Mutating a nanobody against Fibrobacter HipA

The target is the serine/threonine-protein kinase HipA from Fibrobacter.

Target sequence, possibly a single domain: MNKTAHYRLRKACVLKNGKTAGYLLANKRRFVFIYDSDYLATGGSSIATGFPKAQRIFSSRYLFPFFSGLLPEGENLAYICRSLKLNPKDKFGLLLELAQNETIGAITVRGIE

Starting nanobody sequence: EVQLVESGGGVVQPGRSLRLSCAASGFKLHLYNMHWVRQAPGKGLEWIGNINVEGTINYNPSLKSLVTISRDDSTNTLYLQMNSLRAEDTAIYYCARADDWESESDGLDYYYDSWGKGTLVTVSS

The predicted pose of the binder on its target:
Amino acid sequence: MNKTAHYRLRKACVLKNGKTAGYLLANKRRFVFIYDSDYLATGGSSIATGFPKAQRIFSSRYLFPFFSGLLPEGENLAYICRSLKLNPKDKFGLLLELAQNETIGAITVRGIE
Amino acid sequence: EVQLVESGGGVVQPGRSLRLSCAASGFKLHLYNMHWVRQAPGKGLEWIGNINVEGTINYNPSLKSLVTISRDDSTNTLYLQMNSLRAEDTAIYYCARADDWESESDGLDYYYDSWGKGTLVTVSS
């Protein structure tokens, strides 16, 4: 019996300075960030204060503050979501649409198909 | 392309141990919820267990004492260690990739989007 997956794992590549630093994964209940092993082996810097390189895997019930901070807020977000037909409650989807191009600060988020 | 290739099957005597491998290509195995599933002759699929993206391992309670799942990220390979094999463990063993990490661990309700072609384990004297 085939069921529609309500907990489909969504995946994104997180780049720092154009280099893959790790992966952001999400379903309806939690988010996981995983550092890329080659990135750590070559001495890449941590992506943010809350992501010390001594720990490879991070888990949270909510989108990590660092990533939510990459998104517009308030009336800017409401305008963008209306204009682009985006769900303002879907923080992962917003990251894929709005953080896919490099911003000032060297972090980009790109979907993995 | 996504591929899963199981190996390590064969004919073994009862009481022996066997380690199966699943070599993955085209994707990073640790970014997916990976499962072992088996099918005995003339039977339906039986879920063995999984390892999720956080590294948590869950087992079918009826098999928990007999099997161990592990993962080697550097070789992109999933393993199934089976101990004290019995004739009823004769089956084709599959590794399967799920596009959700199934935090409820209910196995057979997963949507597996990629399967290997399996490796046959035959337990006989």
């Amino acid at each position: 019996m085939n069921k529609t997956a309500h907990y489909r794992l969504r995946k994104a590549c997180v780049l720092k300075n154009g280099k893959t630093a790790g992966y952001l994964l999400a379903n309806k209940r939690r988010f996981v960030f995983i550092y890329d092993s080659d990135y750590l082996a070559t001495g890449g810097s941590s992506i943010a204060t809350g992501f010390p390189k001594a720990q490879r895997i991070f888990s949270s019930r909510y989108l990590f503050p660092f990533f939510s901070g990459l998104l517009p807020e308030g009336e800017n977000l409401a305008y963008i979501c209306r204009s682009l037909k985006l769900n303002p409650k879907d923080k992962f989807g917003l990251l894929l649409e709005l953080a896919q191009n490099e911003t000032i600060g060297a972090i980009t988020v790109r979907g993995i198909e | 392309e996504v591929q899963l290739v199981e190996s390590g099957g064969g004919v073994v005597q009862p009481g022996r141990s066997l380690r199966l491998s699943c070599a993955a290509s085209g994707f990073k195995l640790h970014l997916y919820n990976m499962h072992w599933v088996r099918q005995a002759p003339g039977k339906g699929l039986e879920w063995i267990g999984n390892i999720n993206v956080e590294g948590t391992i869950n087992y079918n309670p009826s098999l928990k004492s007999l099997v161990t799942i592990s993962r080697d990220d550097s070789t992109n390979t999933l393993y199934l260690q089976m101990n004290s094999l019995r004739a009823e463990d004769t089956a084709i063993y599959y590794c399967a990739r799920a596009d959700d990490w199934e935090s409820e661990s209910d196995g057979l309700d997963y949507y597996y989007d990629s399967w290997g072609k399996g490796t046959l384990v035959t337990v006989s004297s």

Every structure and every effect on binding described here is computed, and none is measured.

The first mutant has phenylalanine in place of Lys28 in the nanobody's CDR1 loop and glutamate in place of Tyr111 in CDR3. The original residues rest against target Tyr23 and Thr4, respectively. The pair is predicted to preserve affinity, so the starting sequence remains the working design. Phe28 only grazes target Tyr23, and Glu111 target His6. Binder His30 gains contact with target Tyr23 while binder Trp101 loses target Leu25, so gains and losses may cancel.

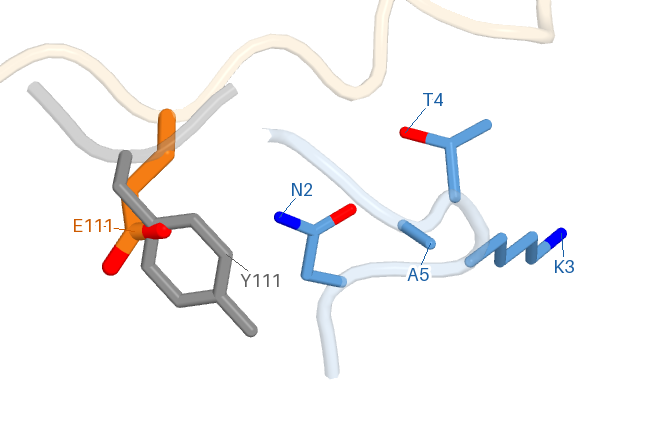
Glutamate (orange) in place of binder Tyr111 (gray), with target Asn2, Lys3, Thr4 and Ala5 in blue. Throughout, dashed lines are the polar contacts of just the one model drawn; the text follows the consensus of the predictions, so the two can differ.

The next mutant puts asparagine in place of Lys28, again changing a neighbor of target Tyr23. The computed verdict is inconsequential. Asn28 hardly reaches the tyrosine, and binder His30 picks up target Ile34. The lysine's contact appears dispensable.

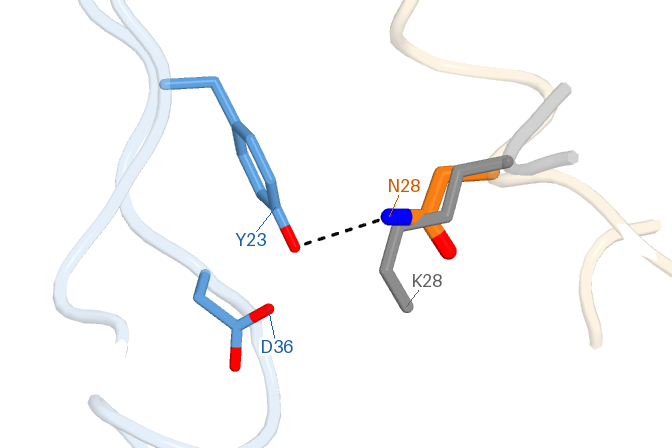
Asparagine in place of binder Lys28, with target Tyr23 and Asp36.

In CDR2, phenylalanine goes in place of Glu54, which lies against target Arg30 and Val32, forms a salt bridge with that arginine and hydrogen-bonds to target Ser59. Relative to the working design, the predicted association is about the same. Phe54 cannot be placed reliably, so its contacts offer no explanation.

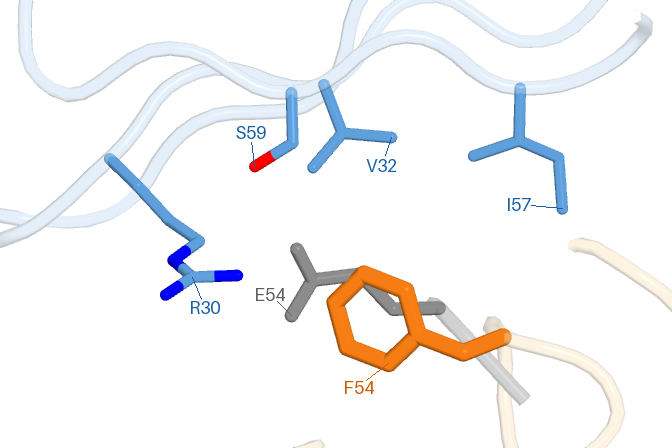
Phenylalanine in place of binder Glu54, with target Arg30, Val32, Ile57 and Ser59.

Leucine in place of Glu54 alters the same contacts with target Arg30, Val32 and Ser59. This mutant is predicted to enhance affinity and becomes the working design. Leu54 retains only the packing against target Val32, and binder His30 gains target Tyr23. An aliphatic side chain probably suits the valine, whereas glutamate pays to shed water. Hydrophobicity alone seems insufficient, since the larger, flat phenylalanine brings no gain.

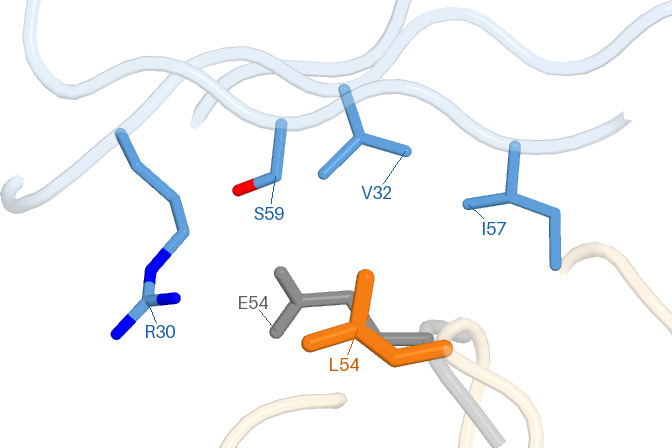
Leucine in place of binder Glu54, with target Arg30, Val32, Ile57 and Ser59.

Proline goes in place of Ser103, a CDR3 residue with no persistent target partner. The modelled effect is negligible, and the serine stays. Pro103 finds no partner either, while binder Val53 gains target Leu9 and binder Trp101 loses target Val32, perhaps an even exchange.

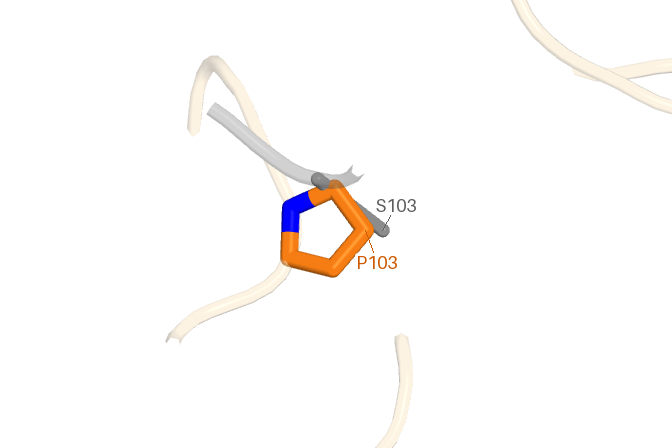
Proline in place of binder Ser103, with no target residue near enough to draw.

Another CDR3 mutant combines glutamate in place of Asp109, which brushes target Lys3, with phenylalanine in place of Tyr111, which now leans on target His6. Predicted association stays level with the working design. Neither new residue holds a contact. Elsewhere, binder Asp99 gains a backbone hydrogen bond with target Leu9, and binder Glu102 loses a salt bridge to target Arg30. The two mutated positions look peripheral.

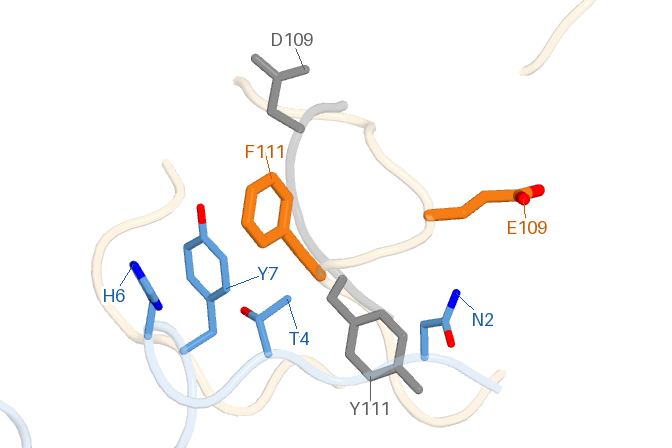
Glutamate in place of binder Asp109 and phenylalanine in place of Tyr111, with target Asn2, Thr4, His6 and Tyr7.

Phenylalanine in place of Val53 changes a CDR2 residue seated against target Leu25. The mutant is predicted to lower affinity sharply and is set aside. No dependable placement emerges for Phe53. The likely reason is steric: a space against the target's strand that fits valine may have no room for a ring.

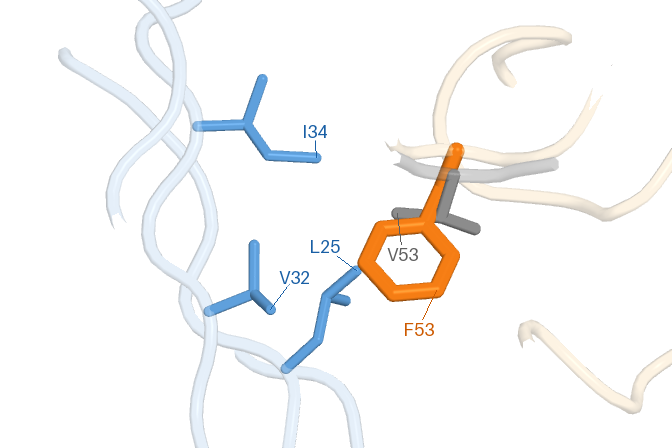
Phenylalanine in place of binder Val53, with target Leu25, Val32 and Ile34.

Proline goes in place of Leu108, a CDR3 residue that skims target Asn2. The change is computed to be inconsequential. Pro108 makes no lasting contact, and the leucine probably has little to contribute.

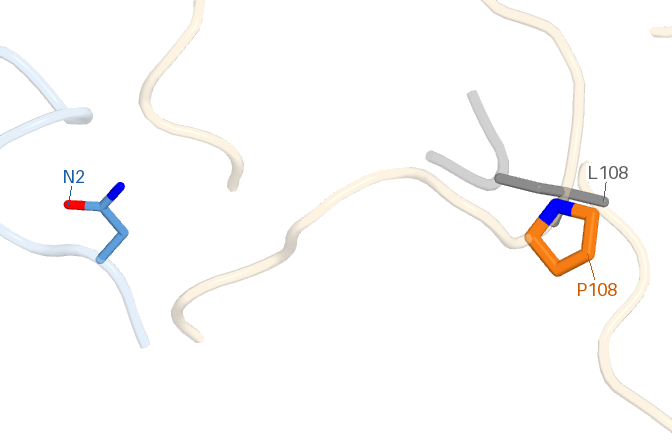
Proline in place of binder Leu108, with target Asn2.

Nearby, proline goes in place of Tyr110, which has no regular contact with the target. Compared with the working design, the expected association is essentially unaltered. Pro110 also stays clear, and binder His30 loses a hydrogen bond to target Arg56, suggesting that this bond matters little.

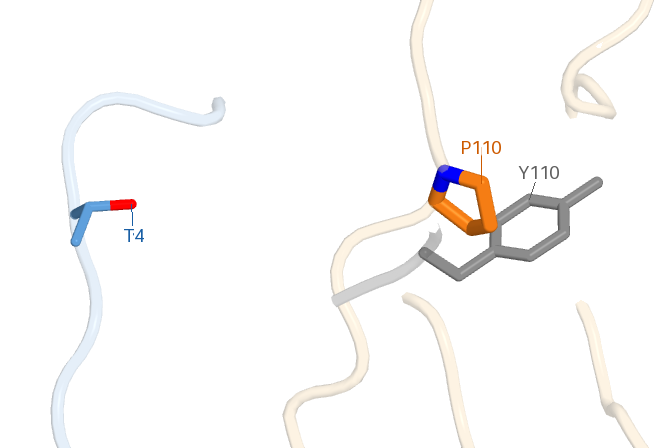
Proline in place of binder Tyr110, with target Thr4.

In CDR1, lysine goes in place of Leu31, which sits against target Tyr23. The prediction is a large loss of affinity, and the leucine is retained. Lys31 has no well-defined position. A charge is probably costly on this largely nonpolar surface, and nearby target Lys11 may add repulsion.

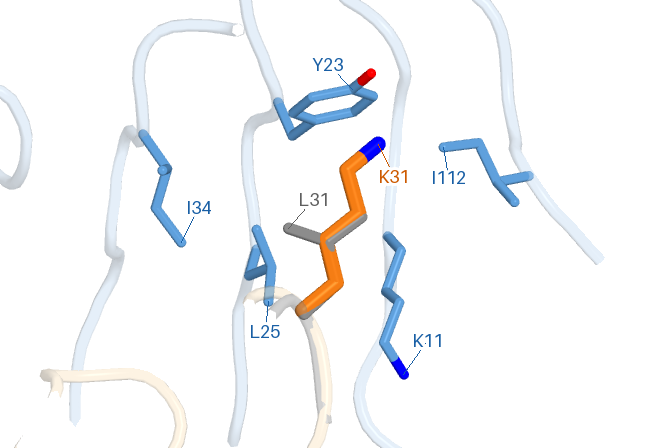
Lysine in place of binder Leu31, overlaid on the earlier design's pose, with target Lys11, Tyr23, Leu25, Ile34 and Ile112.

Glutamate in place of Asp109 is next tried alone, lengthening the side chain that lightly meets target Lys3. The computed verdict is neutral. Glu109 keeps no stable contact, and losing so faint a touch evidently costs little.

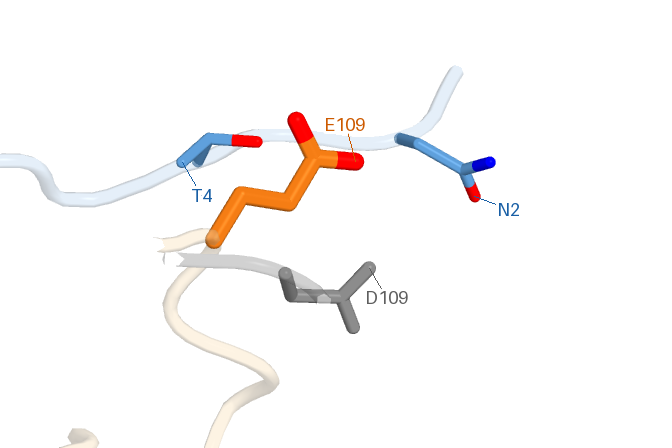
Glutamate in place of binder Asp109, with target Asn2 and Thr4.

A CDR1 mutant carries tryptophan in place of His30 and glutamate in place of Leu31. Both original residues lie against target Tyr23, and the histidine also hydrogen-bonds to target Arg56. Relative to the working design, predicted association is much weaker, and the pair is dropped. Neither new side chain can be located with confidence. Given the lysine result, a charge at binder position 31 is a plausible cause, but the tryptophan's share is unknown.

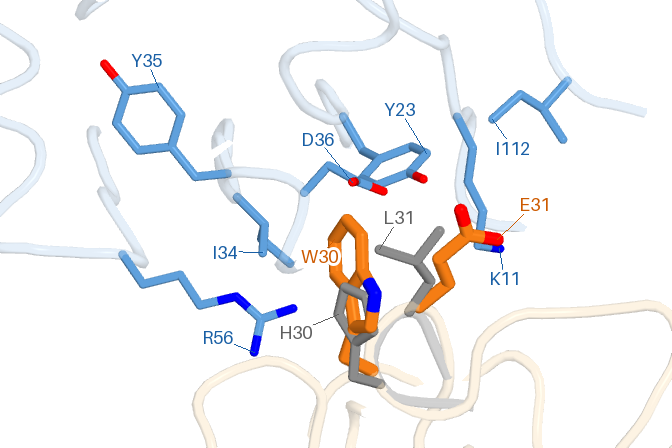
Tryptophan in place of binder His30 and glutamate in place of Leu31, overlaid on the earlier design's pose, with target residues including Lys11, Tyr23, Ile34 and Arg56.

Aspartate in place of Leu31 comes together with valine in place of Leu108. The first leucine rests on target Tyr23, and the second just reaches target Asn2. The mutant is predicted to lower affinity greatly and is not kept. Both new residues have uncertain placements. Since binder position 108 tolerates proline, suspicion falls on position 31. Charges of either sign there accompany large predicted losses, which suggests a need for nonpolar packing.

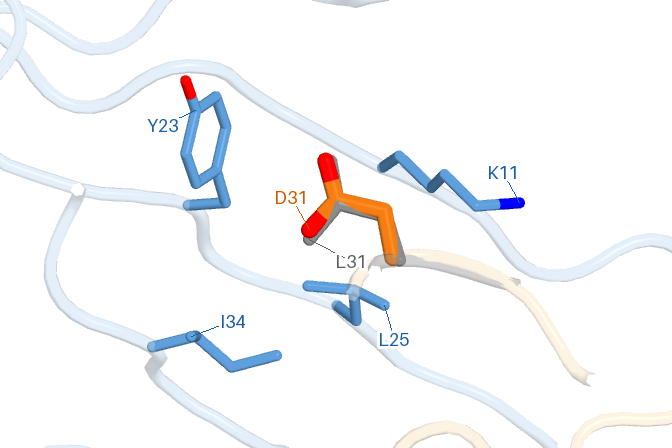
Aspartate in place of binder Leu31, overlaid on the earlier design's pose, with target Lys11, Tyr23, Leu25 and Ile34.

Aspartate goes in place of Tyr111, the CDR3 residue lying against target His6. The modelled effect is inconsequential. Asp111 has no consistent partner, and as with glutamate and phenylalanine here, the tyrosine's packing seems easy to spare.

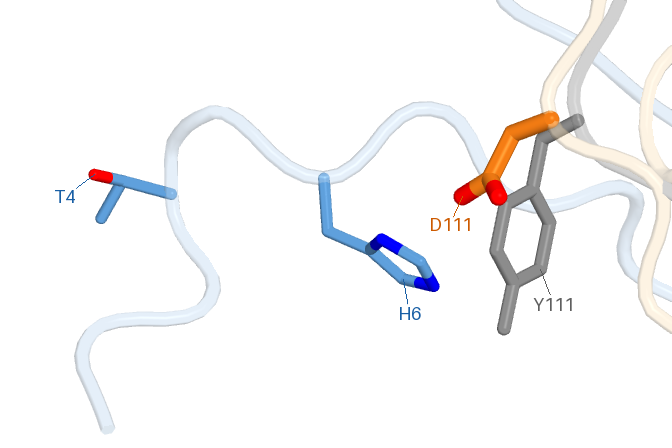
Aspartate in place of binder Tyr111, with target Thr4 and His6.

The next mutant has tryptophan in place of Tyr32, which contacts target Lys11 from CDR1, and arginine in place of Glu102, which forms salt bridges with target Arg29 and Arg30 from CDR3. Predicted association roughly matches that of the working design, which stands. Trp32 lies against target Lys11 and Glu113, and Arg102 against target Tyr7. New packing may offset the lost salt bridges, though the two effects cannot be separated.

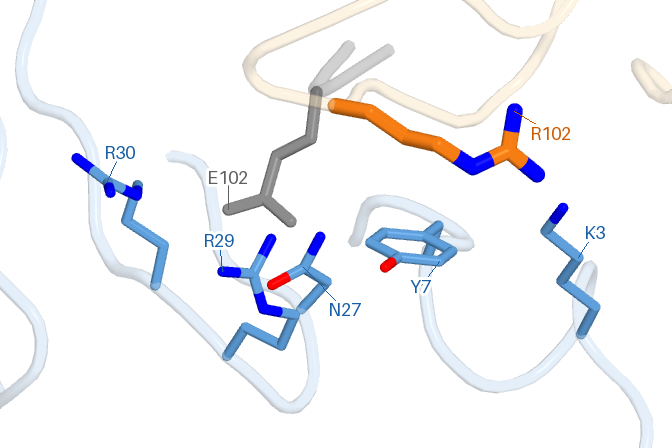
Arginine in place of binder Glu102, with target Lys3, Tyr7, Asn27, Arg29 and Arg30.

Phenylalanine goes in place of His30, which touches target Tyr23 and hydrogen-bonds to target Arg56. The mutation is predicted to enhance affinity and joins Leu54 in the working design. Phe30 gives up the hydrogen bond and lies across both target Tyr23 and Ile34. A nonpolar ring probably covers these strand residues better than the polar imidazole does.

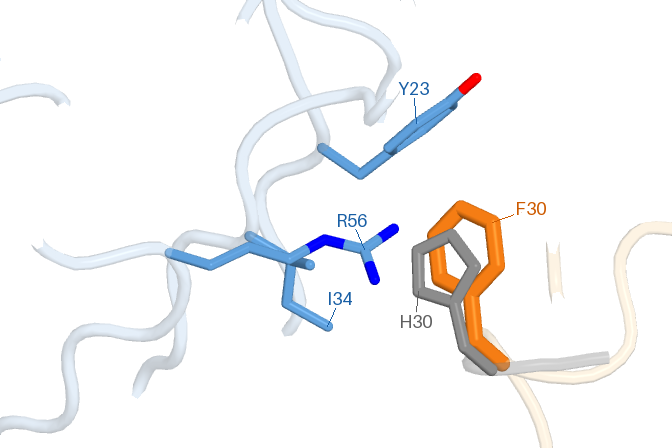
Phenylalanine in place of binder His30, with target Tyr23, Ile34 and Arg56.

In CDR3, asparagine goes in place of Asp99 and aspartate in place of Glu104. Asp99 lies against target Arg8, forms salt bridges with target Arg8 and Lys11, and pairs its backbone with that of target Leu9; Glu104 has no settled contact. The computed verdict is neutral, and neither mutation is adopted. Asn99 loses the salt bridges but keeps the backbone bond and hydrogen-bonds to target Lys11, while Asp104 remains unengaged. Hydrogen bonding may matter more than charge at binder position 99.

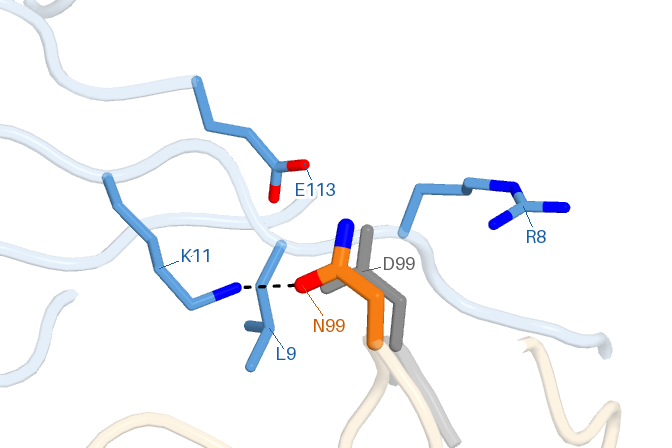
Asparagine in place of binder Asp99, with target Arg8, Leu9, Lys11 and Glu113.

Aspartate in place of Glu102 is combined with proline in place of Ser103. At this stage the glutamate only grazes target Arg29, and the serine has no steady partner. Relative to the working design, predicted association is much stronger, and both mutations are carried forward. Asp102 rests on target Tyr7 and forms a salt bridge with target Arg29, while Pro103 fits against target Arg29 and Arg30. Binder Asp100 gains target Ala5. Binder Trp101 trades packing against target Asn27 and Val32 for backbone hydrogen bonds with target Tyr7 and Asn27. A shorter acid beside a rigid proline may settle the loop into a complementary shape. The credit belongs to the pair, since proline alone is neutral in an earlier design and Asp102 is not tried alone.

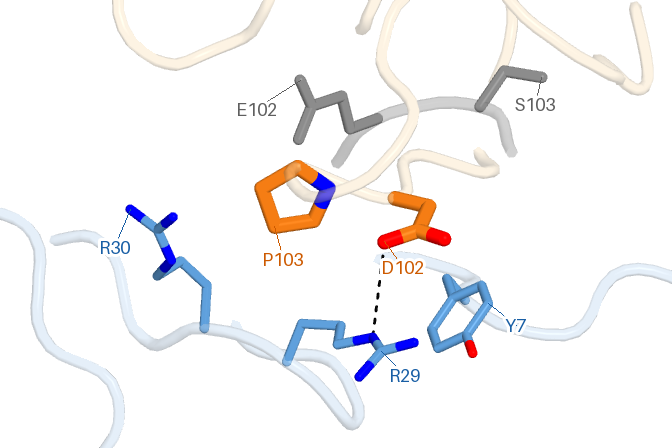
Aspartate in place of binder Glu102 and proline in place of Ser103, with the old binder overlaid on the new pose beside target Tyr7, Arg29 and Arg30.

Aspartate in place of Glu104, which now lies against target Arg29, is paired with proline in place of Leu108, now without a regular contact. The mutant is predicted to preserve affinity, leaving the working design unchanged. Asp104 forms a salt bridge with target Arg29, and Pro108 brushes target Met1. Another ion pair may add little when binder Asp102 already engages that arginine.

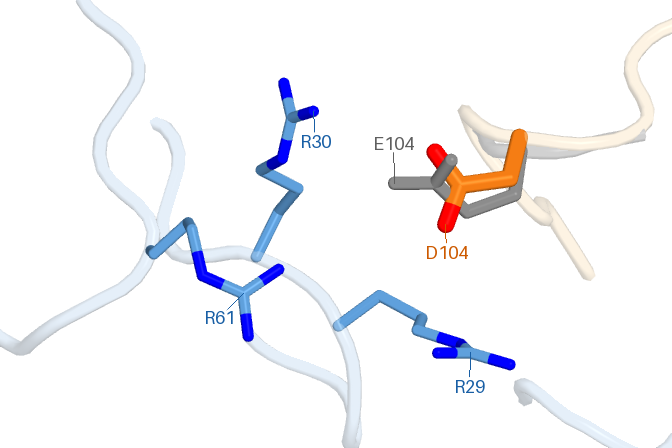
Aspartate in place of binder Glu104, with target Arg29, Arg30 and Arg61.

The best design overall has phenylalanine in place of His30, leucine in place of Glu54, aspartate in place of Glu102 and proline in place of Ser103. Its interface is modelled with confidence, and its predicted binding is far better than that of the starting nanobody.

Final sequence: EVQLVESGGGVVQPGRSLRLSCAASGFKLFLYNMHWVRQAPGKGLEWIGNINVLGTINYNPSLKSLVTISRDDSTNTLYLQMNSLRAEDTAIYYCARADDWDPESDGLDYYYDSWGKGTLVTVSS

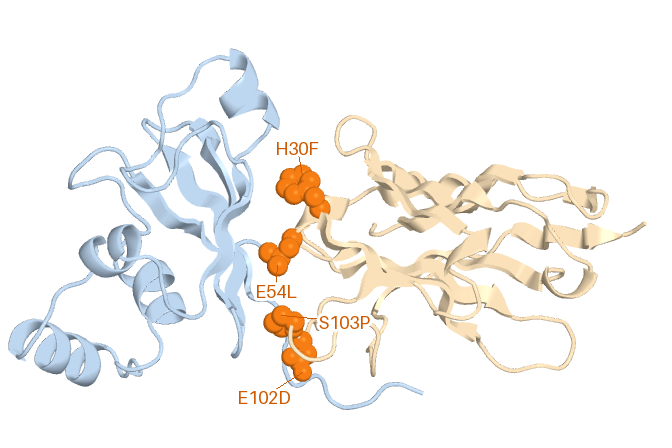
The final complex, with the target in pale blue, the binder in pale orange and the side chains that differ from the start as orange spheres.

Against this target, the predictions favor closely fitted nonpolar side chains over the strands. Binder position 30 does well with phenylalanine against target Tyr23 and Ile34, and position 31 with leucine against target Lys11, Tyr23 and Leu25. In CDR2, a small valine at 53 suits target Leu9 and Leu25, and leucine at 54 suits target Val32.

In CDR3, they favor backbone hydrogen bonds from binder Asp99 to target Leu9 and from binder Trp101 to target Tyr7 and Asn27, followed by a short acid and a proline at 102 and 103 facing target Arg29 and Arg30. The mutations tried at binder positions 28, 104 and 108 to 111 make little computed difference, and salt bridges alone are a poor guide to improvement. What the predictions disfavor most is a charge of either sign at binder position 31 and a bulky ring at position 53.